# Mutations in a nanobody directed at an immunity MXAN-0049 domain protein

The target was an immunity MXAN-0049 domain-containing protein from Chitinophagaceae, or possibly one domain of it.

Target sequence: MSYYKFKLAVDTIETGRIFPQVQKMTAGYDFDASNSVYAISRETEKLPEYEPNLNHFSLHGRAKLTDILSVSVIHGGFLISEKFKTLLEKFTLPTHKFYPAKVQTKKQFLDYYWLHIICNLSDYVDYPKSTFFVYYNFSKNLGYVDVLSKNELIIKEEKLKSDNPGKTVAIWAEKIYLNSSLNTRFDLFKIGTINSDYFISESLRQSIHEAKITGCDISEANNLIVQ

The binder was a nanobody of 121 residues, numbered sequentially and not by an antibody scheme.

Starting sequence: QVQLVESGGGLVQAGGSLRLSCAASGFEVRFQTMAWYRQAPGKEREWVAAIEPYDGITRYADSVKGRFTISRDNAKNTVYLQMNSLKPEDTAVYYCNVPPPFNGPFDEDYWGQGTQVTVSA

The predicted pose of the binder on its target:
């Protein structure tokens, strides 16, 4: 079964050669509000019980509208058109919610949606087959480390942090073997913690292509093997 | 487009001070880990300091701890590196950096063009 990386389009003609296409909220937006983009960006384990204020995204003046807008003022999902939302509703996604959003252009506010996704598949990683490296003080080249289980990952990362007080250290995955030992048949997902990529199924990839969904970049998932 | 522009470098005598600035565009610095690196002639680029999003936790390399301070001004979308008690070994090109965020749109590091700091004996 083939999976693909799903990324935002970067610096393309169809986006207006602007990345991100949404770089700001409109003037006066309160980032400190309890229902702000800042608040929902921290909701990584459960969907929020509040309705986030997403009515103030500002499209960059040179950006073109696409079905997926690149955005740097909110995290944990995708800013998408109704067209793409309708397409995704036919597929199997992990815990998620579509929140109404407004994107301000030079002329008007347009209806978009924030797709907020809660997904962590770290329990399904085949740790012995996967490859991991130590990220130390933002250097990617501190070498590989053997990790045989999720518990060992936690222990080794805690030891690295304890041995390096005041430093930024983490263990990240380079190549991931993911067990599909079951009916985890998500058409869009991410592993979590050790990897930030989003992956899509072949069927979702094909539907995106057939519907001519704009604003994304889909490529082979060379770093993921689902077994 | 994501752009990082460093400024504030220059020539200073040992014991002196400089403040570097990194003006960011294309994103809000409040949402990202921001870092400073430096590269001396003939050496590998090395990490100097970082400031985390949200709670603003700061971290420093041992060689600069207690002398350098990283800070952030969200309204100006700018990150600073205050460098005090400068030593000749601090001579380097200093780079502003945005490492890949776990939940953000960025897949790769973004770097400024750098600013030269020269500390004379």
């Amino acid at each position: 079964m083939s999976y693909y990386k799903f990324k935002l389009a970067v610096d393309t003609i169809e986006t207006g050669r602007i990345f991100p296409q949404v770089q700001k909220m409109t003037a006066g937006y309160d980032f400190d509000a309890s229902n702000s983009v800042y608040a929902i960006s921290r909701e990584t384990e459960k969907l929020p019980e509040y309705e986030p204020n997403l009515n103030h995204f500002s499209l960059h003046g040179r950006a073109k509208l696409t079905d997926i807008l690149s955005v740097s003022v909110i995290h944990g999902g995708f800013l998408i058109s109704e067209k793409f939302k309708t397409l995704l509703e036919k597929f199997t996604l992990p815990t998620h919610k579509f929140y109404p959003a407004k994107v301000q252009t030079k002329k008007q506010f347009l209806d978009y949606y924030w797709l907020h996704i809660i997904c962590n598949l770290s329990d399904y990683v085949d740790y012995p087959k996967s490859t991991f490296f130590v990220y130390y003080n933002f250097s990617k080249n501190l070498g590989y480390v053997d990790v045989l289980s999720k518990n060992e990952l936690i222990i080794k990362e805690e030891k690295l942090k304890s041995d390096n007080p005041g430093k930024t250290v983490a263990i990240w995955a380079e190549k991931i073997y993911l067990n599909s030992s079951l009916n985890t048949r998500f058409d869009l997902f991410k592993i979590g913690t050790i990897n930030s990529d989003y992956f899509i199924s072949e069927s979702l990839r094909q539907s995106i292509h057939e519907a001519k969904i704009t604003g994304c970049d889909i490529s082979e998932a060379n770093n993921l093997i689902v077994q | 487009q994501v752009q990082l522009v460093e400024s504030g470098g220059g020539l200073v005598q040992a014991g002196g001070s400089l403040r570097l600035s990194c003006a960011a565009s294309g994103f809000e610095v409040r949402f990202q880990t921001m870092a400073w690196y430096r590269q001396a002639p003939g050496k590998e680029r090395e990490w100097v300091a970082a400031i985390e999003p949200y709670d603003g936790i700061t971290r420093y390399a041992d060689s600069v701890k207690g002398r350098f301070t990283i800070s952030r001004d969200n309204a100006k979308n700018t990150v600073y590196l205050q460098m005090n008690s400068l030593k000749p070994e601090d001579t380097a090109v200093y780079y502003c950096n945005v490492p890949p965020p776990f939940n953000g749109p960025f897949d790769e590091d973004y770097w400024g063009q750098g600013t030269q700091v020269t500390v004379s004996a």

The site consisted mostly of target loops, including those bearing Phe19, Ser72 and His75, Phe138, Lys167 and Thr193, together with a helical stretch around Tyr38 and a few strand residues such as Lys7. All structures, and all gains, losses and neutral effects described here, were estimated by computation, not measured. Each mutant was built on and compared with the baseline, the best design up to that point.

## Lysine in place of Pro100

This CDR3 mutant ranked lower than the starting design. Pro100 had only grazed the target's Trp172, yet with lysine the complex could not be modelled reliably. So small a contact hardly explained the loss; the proline may have helped to shape the loop.

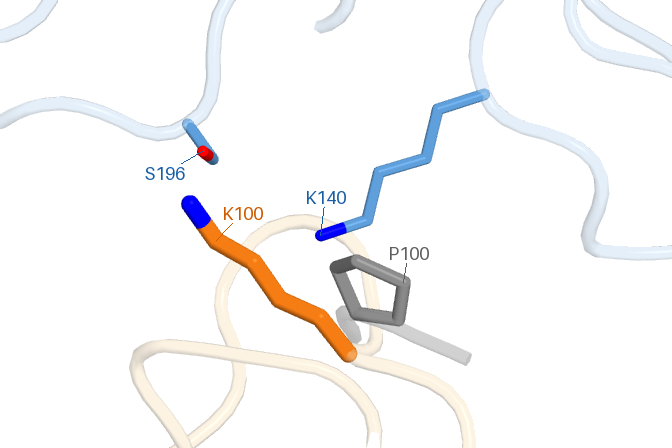
Lysine in place of Pro100 near target Lys140 and Ser196, with the old side chain in gray, the new one in orange and target residues in blue. Each close-up shows one of several predicted models, with close polar atoms joined by dashes; the text counts only contacts that most of the models share.

## Isoleucine in place of Phe27

Isoleucine at this CDR1 position was predicted to weaken binding greatly. Phe27 had made only marginal contact with the target's Ser72, and the mutant had no dependable placement. Phenylalanine here often packs into a nanobody's own fold, so it may have supported CDR1 from within.

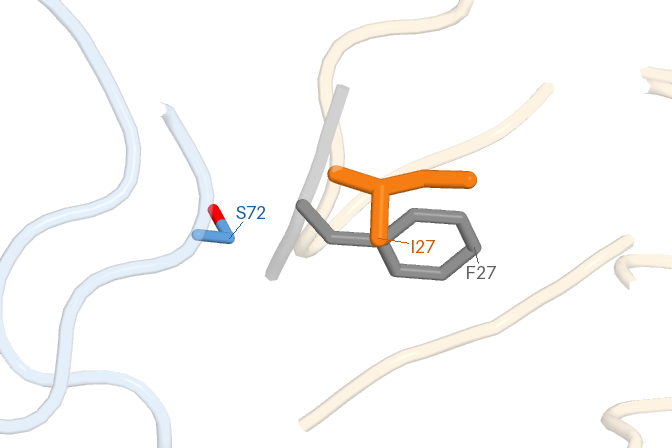
Isoleucine in place of Phe27, beside target Ser72.

## Serine in place of Tyr54

The serine mutant ranked far lower. In CDR2, Tyr54 had lain against the target's Tyr38 and Arg42 and hydrogen-bonded to Tyr38 through its backbone. The mutant's binding mode was uncertain, but serine was probably too small to cover this helical surface.

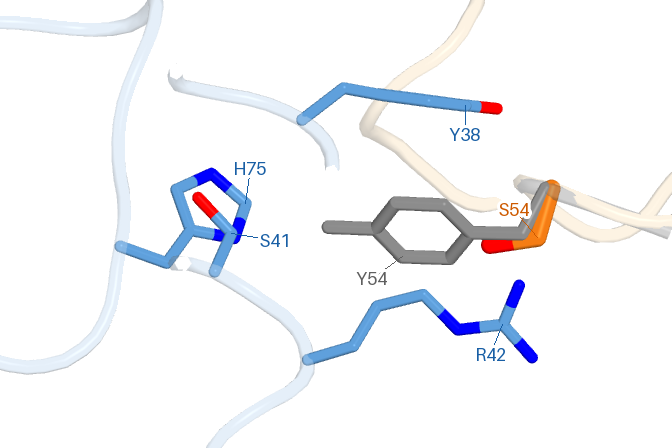
Serine in place of Tyr54, overlaid on the baseline pose with target Tyr38, Ser41, Arg42 and His75.

## Asparagine in place of Arg30 and glutamate in place of Tyr54

This double mutant was predicted to bind much more weakly. Arg30 in CDR1 had packed against the target's Phe31 and Tyr38, so both mutations removed large side chains from around Tyr38. No credible complex emerged, although glutamate could in principle have paired with the target's Arg42. The two effects could not be separated.

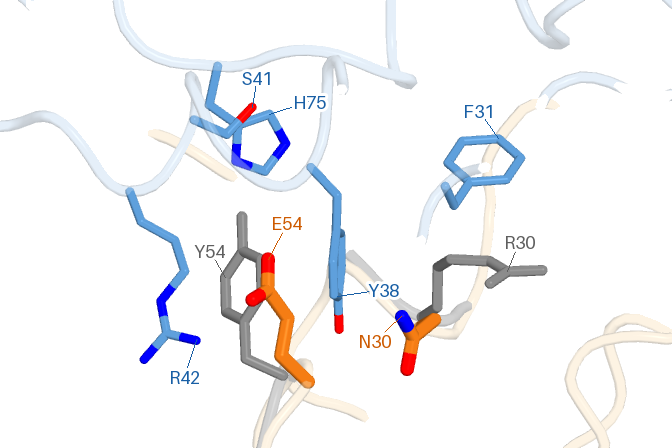
Asparagine in place of Arg30 and glutamate in place of Tyr54, overlaid on the baseline pose with target Phe31, Tyr38 and Arg42.

## Serine in place of Pro101

Serine at this CDR3 position ranked far higher, and the mutant became the baseline. Pro101 had brushed the target's Ser196, while the serine made no persistent contact. New hydrogen bonds appeared elsewhere, from binder Arg59 to target Thr168 and between the backbones of binder Asn103 and target Gly76. Removing the proline's constraint may have let the loop settle more favorably.

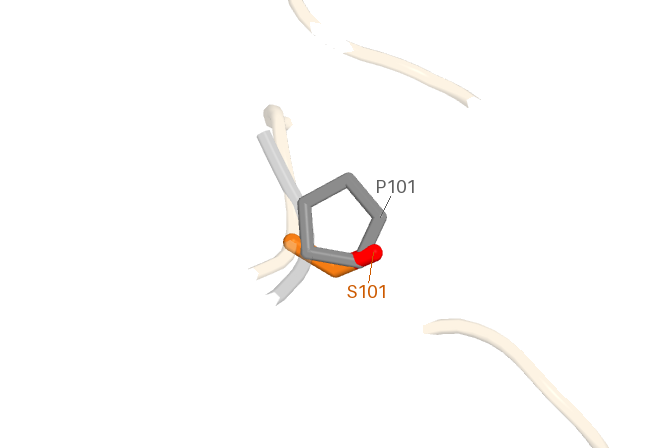
Serine in place of Pro101, with no target residue close enough to be drawn.

## Isoleucine in place of Phe106

Predicted binding weakened sharply with isoleucine. Phe106 in CDR3 had rested on the target's Phe19 and Pro20, and the mutant could not be positioned with confidence. Since isoleucine is also hydrophobic, the patch seemed to favor a flat aromatic ring in particular.

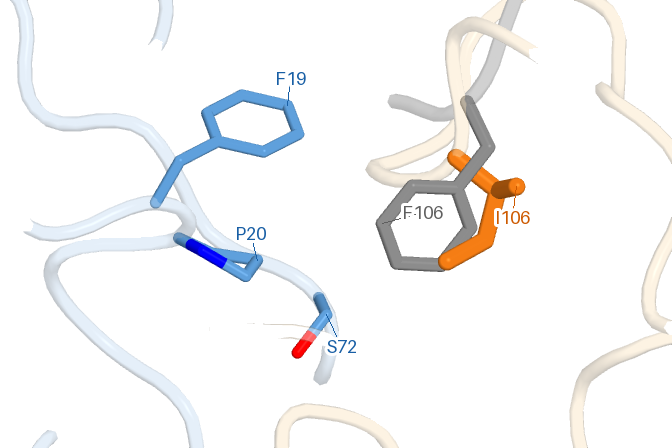
Isoleucine in place of Phe106, overlaid on the baseline pose with target Phe19, Pro20 and Ser72.

## Phenylalanine in place of Tyr54 and isoleucine in place of Phe106

Together these mutations ranked far below the baseline and gave no trustworthy structure. Tyr54 had been packing against the target's Tyr38, Ser41 and Arg42, and phenylalanine retained its ring without the hydroxyl. Because Ile106 alone had already caused a large drop, the value of that hydroxyl remained unknown.

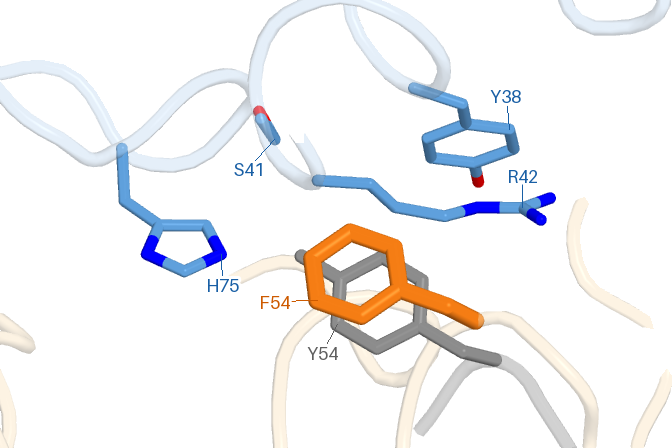
Phenylalanine in place of Tyr54, with target Tyr38, Ser41, Arg42 and His75.

## Phenylalanine in place of Gly26

This CDR1 mutant was predicted to bind far more weakly. The backbone of Gly26 had hydrogen-bonded to the target's Ser72, whereas phenylalanine packed against the target's Gln23 instead. Backbone hydrogen bonds from binder Gln1 to target Phe19 and from binder Arg30 to target Tyr38 also disappeared. The bulky ring probably displaced a segment that glycine had allowed to approach closely.

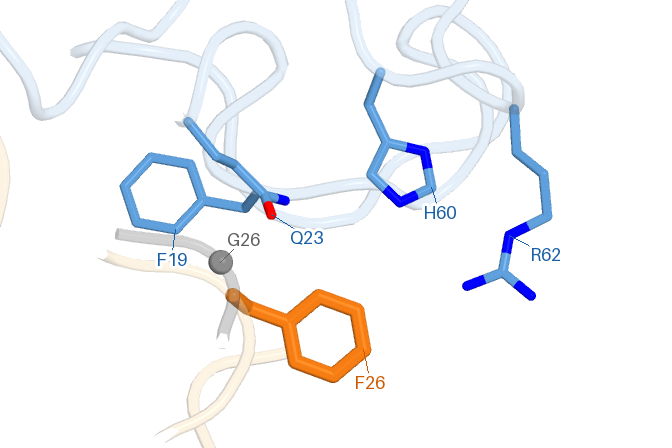
Phenylalanine in place of Gly26, with target Phe19, Gln23, His60 and Arg62.

## Histidine in place of Gly104

Histidine in this part of CDR3 lowered the ranking steeply. Gly104 had been in faint contact with the target's His75, and the mutant's orientation was left unresolved. There may have been no room for a side chain, or the turn may have needed backbone angles accessible mainly to glycine.

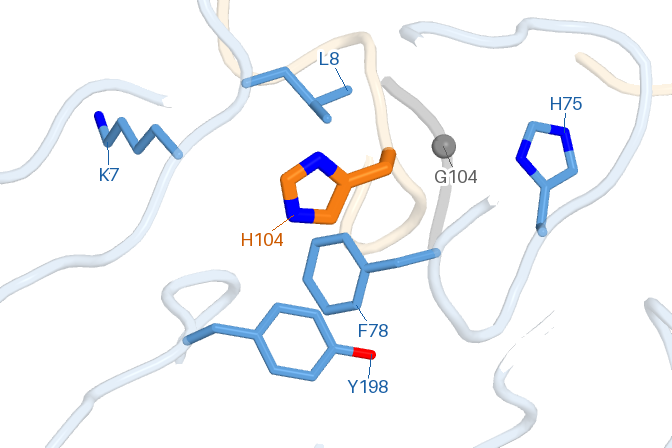
Histidine in place of Gly104, with target Lys7, Leu8, His75 and Phe78.

## Methionine in place of Phe31 and phenylalanine in place of Gln32

These CDR1 mutations were predicted to strengthen binding, and both were carried forward. The binder's Phe31 had contacted the target's Phe31, Val37, Tyr38, Ser41, Val73 and His75; methionine kept only Tyr38 and His75. Gln32 had hydrogen-bonded to His75, while the new phenylalanine packed against both it and target Ser72. Binder Arg30 lost its backbone hydrogen bond to Tyr38.

A flexible side chain beside an aromatic ring may have fitted around His75 better, despite the lost contacts. Neither mutation was tested alone, so the gain belonged to the pair.

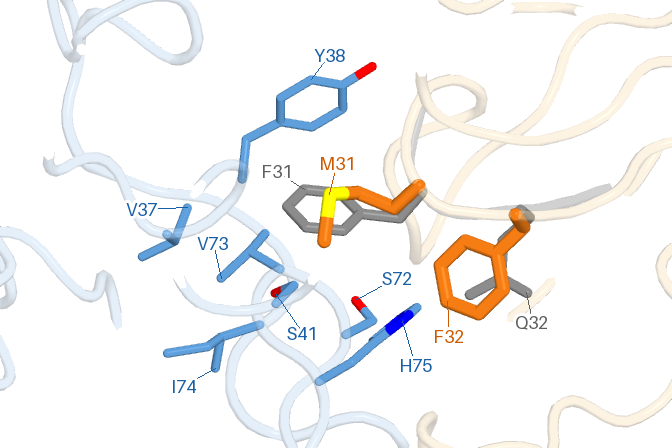
Methionine in place of Phe31 and phenylalanine in place of Gln32, with target Val37, Tyr38, Ser72 and His75.

## Serine in place of Asn103

The mutant with serine here in CDR3 ranked lower. It preserved the backbone hydrogen bond to the target's Gly76 but lost the bond that Asn103 had made to the target's Lys190. Serine was probably too short to reach the lysine as the amide had.

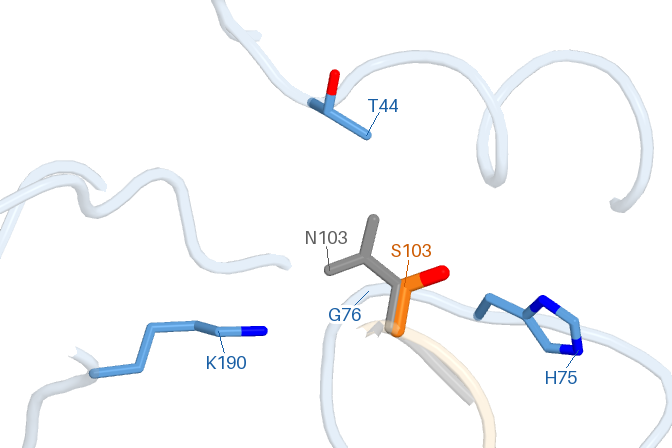
Serine in place of Asn103, with target Thr44, His75, Gly76 and Lys190.

## Leucine in place of Pro53

With leucine in CDR2 the nanobody was predicted to bind more tightly, and this became the baseline. Pro53 had no lasting target contact, and leucine only just reached the target's His75. However, binder Tyr54 gained a hydrogen bond to the backbone of target Ser41, and binder Phe102 gained packing against target Ile194. The benefit therefore appeared largely indirect, perhaps arising from a less constrained loop.

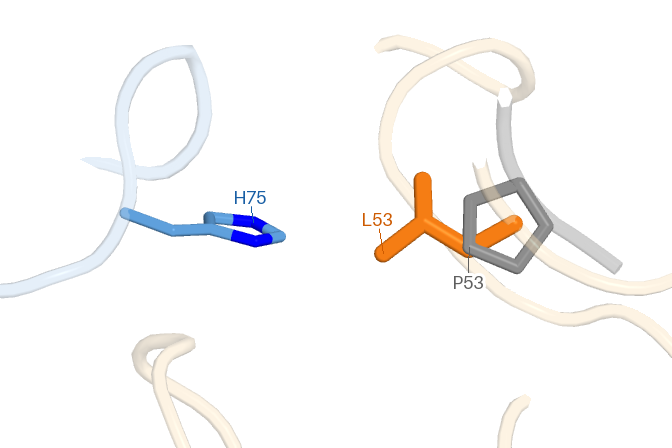
Leucine in place of Pro53, beside target His75.

## Glutamine in place of Arg59

Glutamine left the ranking essentially unchanged and was not retained. Like arginine at this CDR2 position, it lay along the target's Gly166, Lys167 and Thr168 and hydrogen-bonded to Thr168. Its bond to the target backbone moved from Lys167 to Thr168, and binder Phe102 lost contact with target Ile194. A long polar side chain seemed sufficient, with or without a charge.

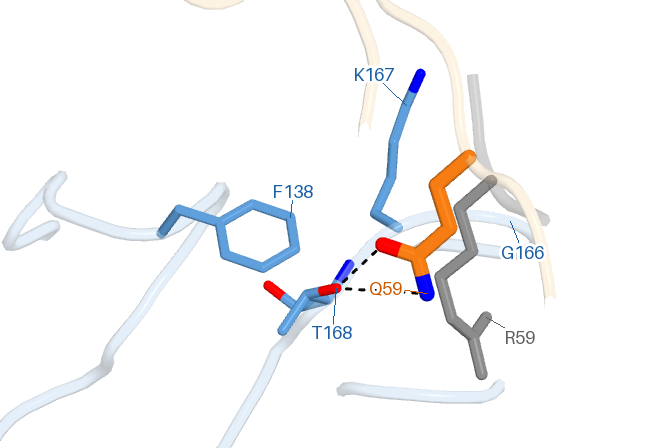
Glutamine in place of Arg59, with target Phe138, Gly166, Lys167 and Thr168.

## Asparagine in place of Asp109

This mutant ranked about level with the baseline, which was kept. Neither residue at this CDR3 position contacted the target consistently, which was in keeping with the negligible effect of removing the charge.

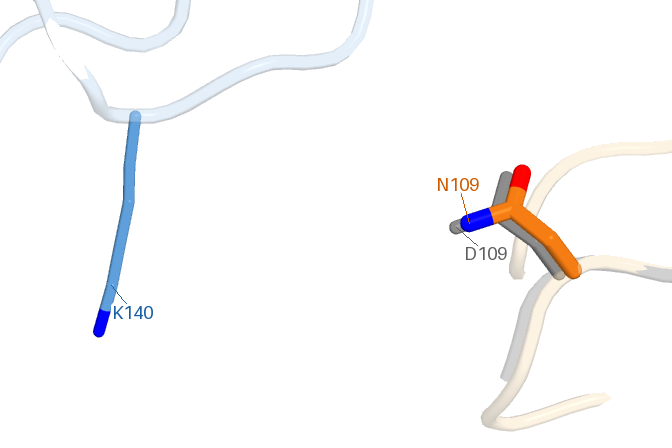
Asparagine in place of Asp109, near target Lys140.

## Isoleucine in place of Leu53

Predicted binding was much the same with isoleucine, and leucine stayed. Both side chains merely skimmed the target's His75, so the position of the branch apparently mattered little.

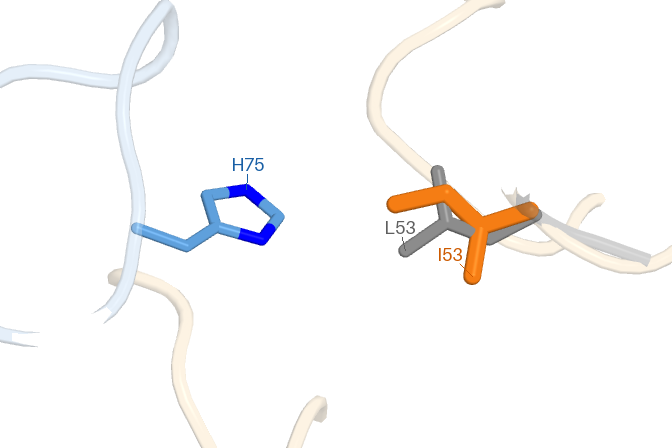
Isoleucine in place of Leu53, beside target His75.

## Tyrosine in place of Leu53

Tyrosine also made no appreciable difference to the ranking and was not adopted. It went beyond leucine's light contact to pack against the target's Tyr38 and His75. Binder Tyr54, however, gave up its packing on target Tyr38 and Ser41 and its bond to the Ser41 backbone, while gaining a backbone hydrogen bond to target Arg42. Binder Phe106 picked up contact with target Pro20. Gains and losses may have cancelled, and the similar standing of leucine, isoleucine and tyrosine suggested that replacing the proline had been what counted.

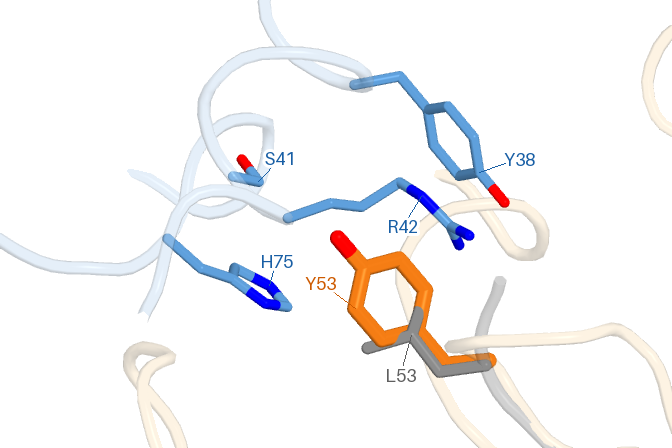
Tyrosine in place of Leu53, with target Tyr38, Ser41, Arg42 and His75.

## Tyrosine in place of Met31 and tyrosine in place of Pro105

The double mutant ranked far lower, and the baseline stood. Met31 had packed against the target's Tyr38 and His75, with a backbone hydrogen bond to His75, while Pro105 in CDR3 had sat against the target's Val71 and Ser72. No convincing arrangement was found with the tyrosines. Crowding or a change in CDR3 shape was plausible, but neither mutation could be blamed individually.

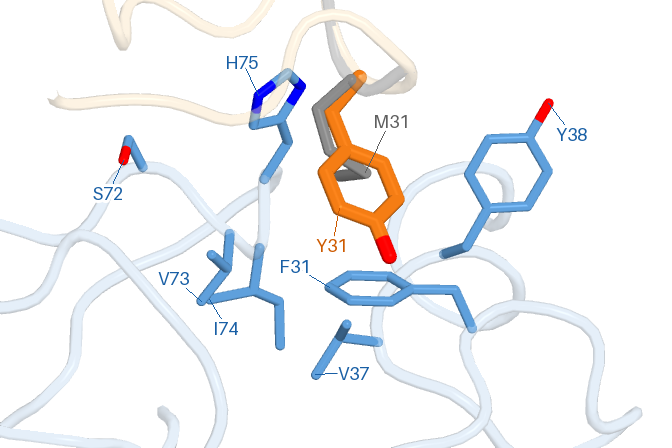
Tyrosine in place of Met31, overlaid on the baseline pose with target Tyr38, Ser72, Val73 and His75.

## The resulting design and the preferences of the site

The best design carried methionine in place of Phe31, phenylalanine in place of Gln32, leucine in place of Pro53 and serine in place of Pro101. It ranked far higher than the starting nanobody, and its interface was predicted with confidence.

Final sequence: QVQLVESGGGLVQAGGSLRLSCAASGFEVRMFTMAWYRQAPGKEREWVAAIELYDGITRYADSVKGRFTISRDNAKNTVYLQMNSLKPEDTAVYYCNVPPSFNGPFDEDYWGQGTQVTVSA

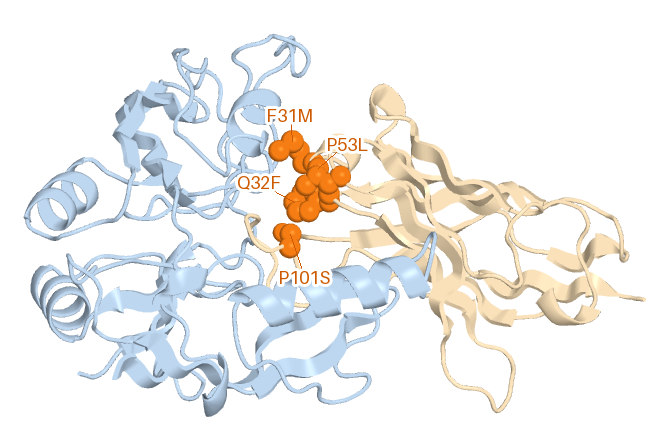
The final complex, with the target in pale blue, the binder in pale orange and the side chains that differ from the start as orange spheres.

The predictions favored aromatic residues at binder position 54, against the target's Tyr38 helix, and at position 106, against its Phe19. Around target His75, they favored Met31 and Phe32 as a pair. Among polar contacts, they preferred Asn103 for reaching target Lys190 and accepted arginine or glutamine at position 59 beside target Thr168.

Other parts of the modelled interface were never tested by mutation. Binder Phe102 packed against target Trp172 and the loop from Thr193 to Ser196, and binder Thr33, Trp47, Ala50 and Pro99 gathered around target Phe138. Binder Asp62 and Asp107 formed salt bridges with target Lys167 and Lys7, respectively.

Loop shape appeared to matter alongside direct contact. The predictions favored serine at binder position 101 and leucine, isoleucine or tyrosine at 53 over the original prolines, but preferred proline to lysine at 100. They argued against bulky replacements for Gly26 and Gly104, against trading the rings of Phe27, Tyr54 or Phe106 for smaller side chains, and against placing tyrosines at 31 and 105 together.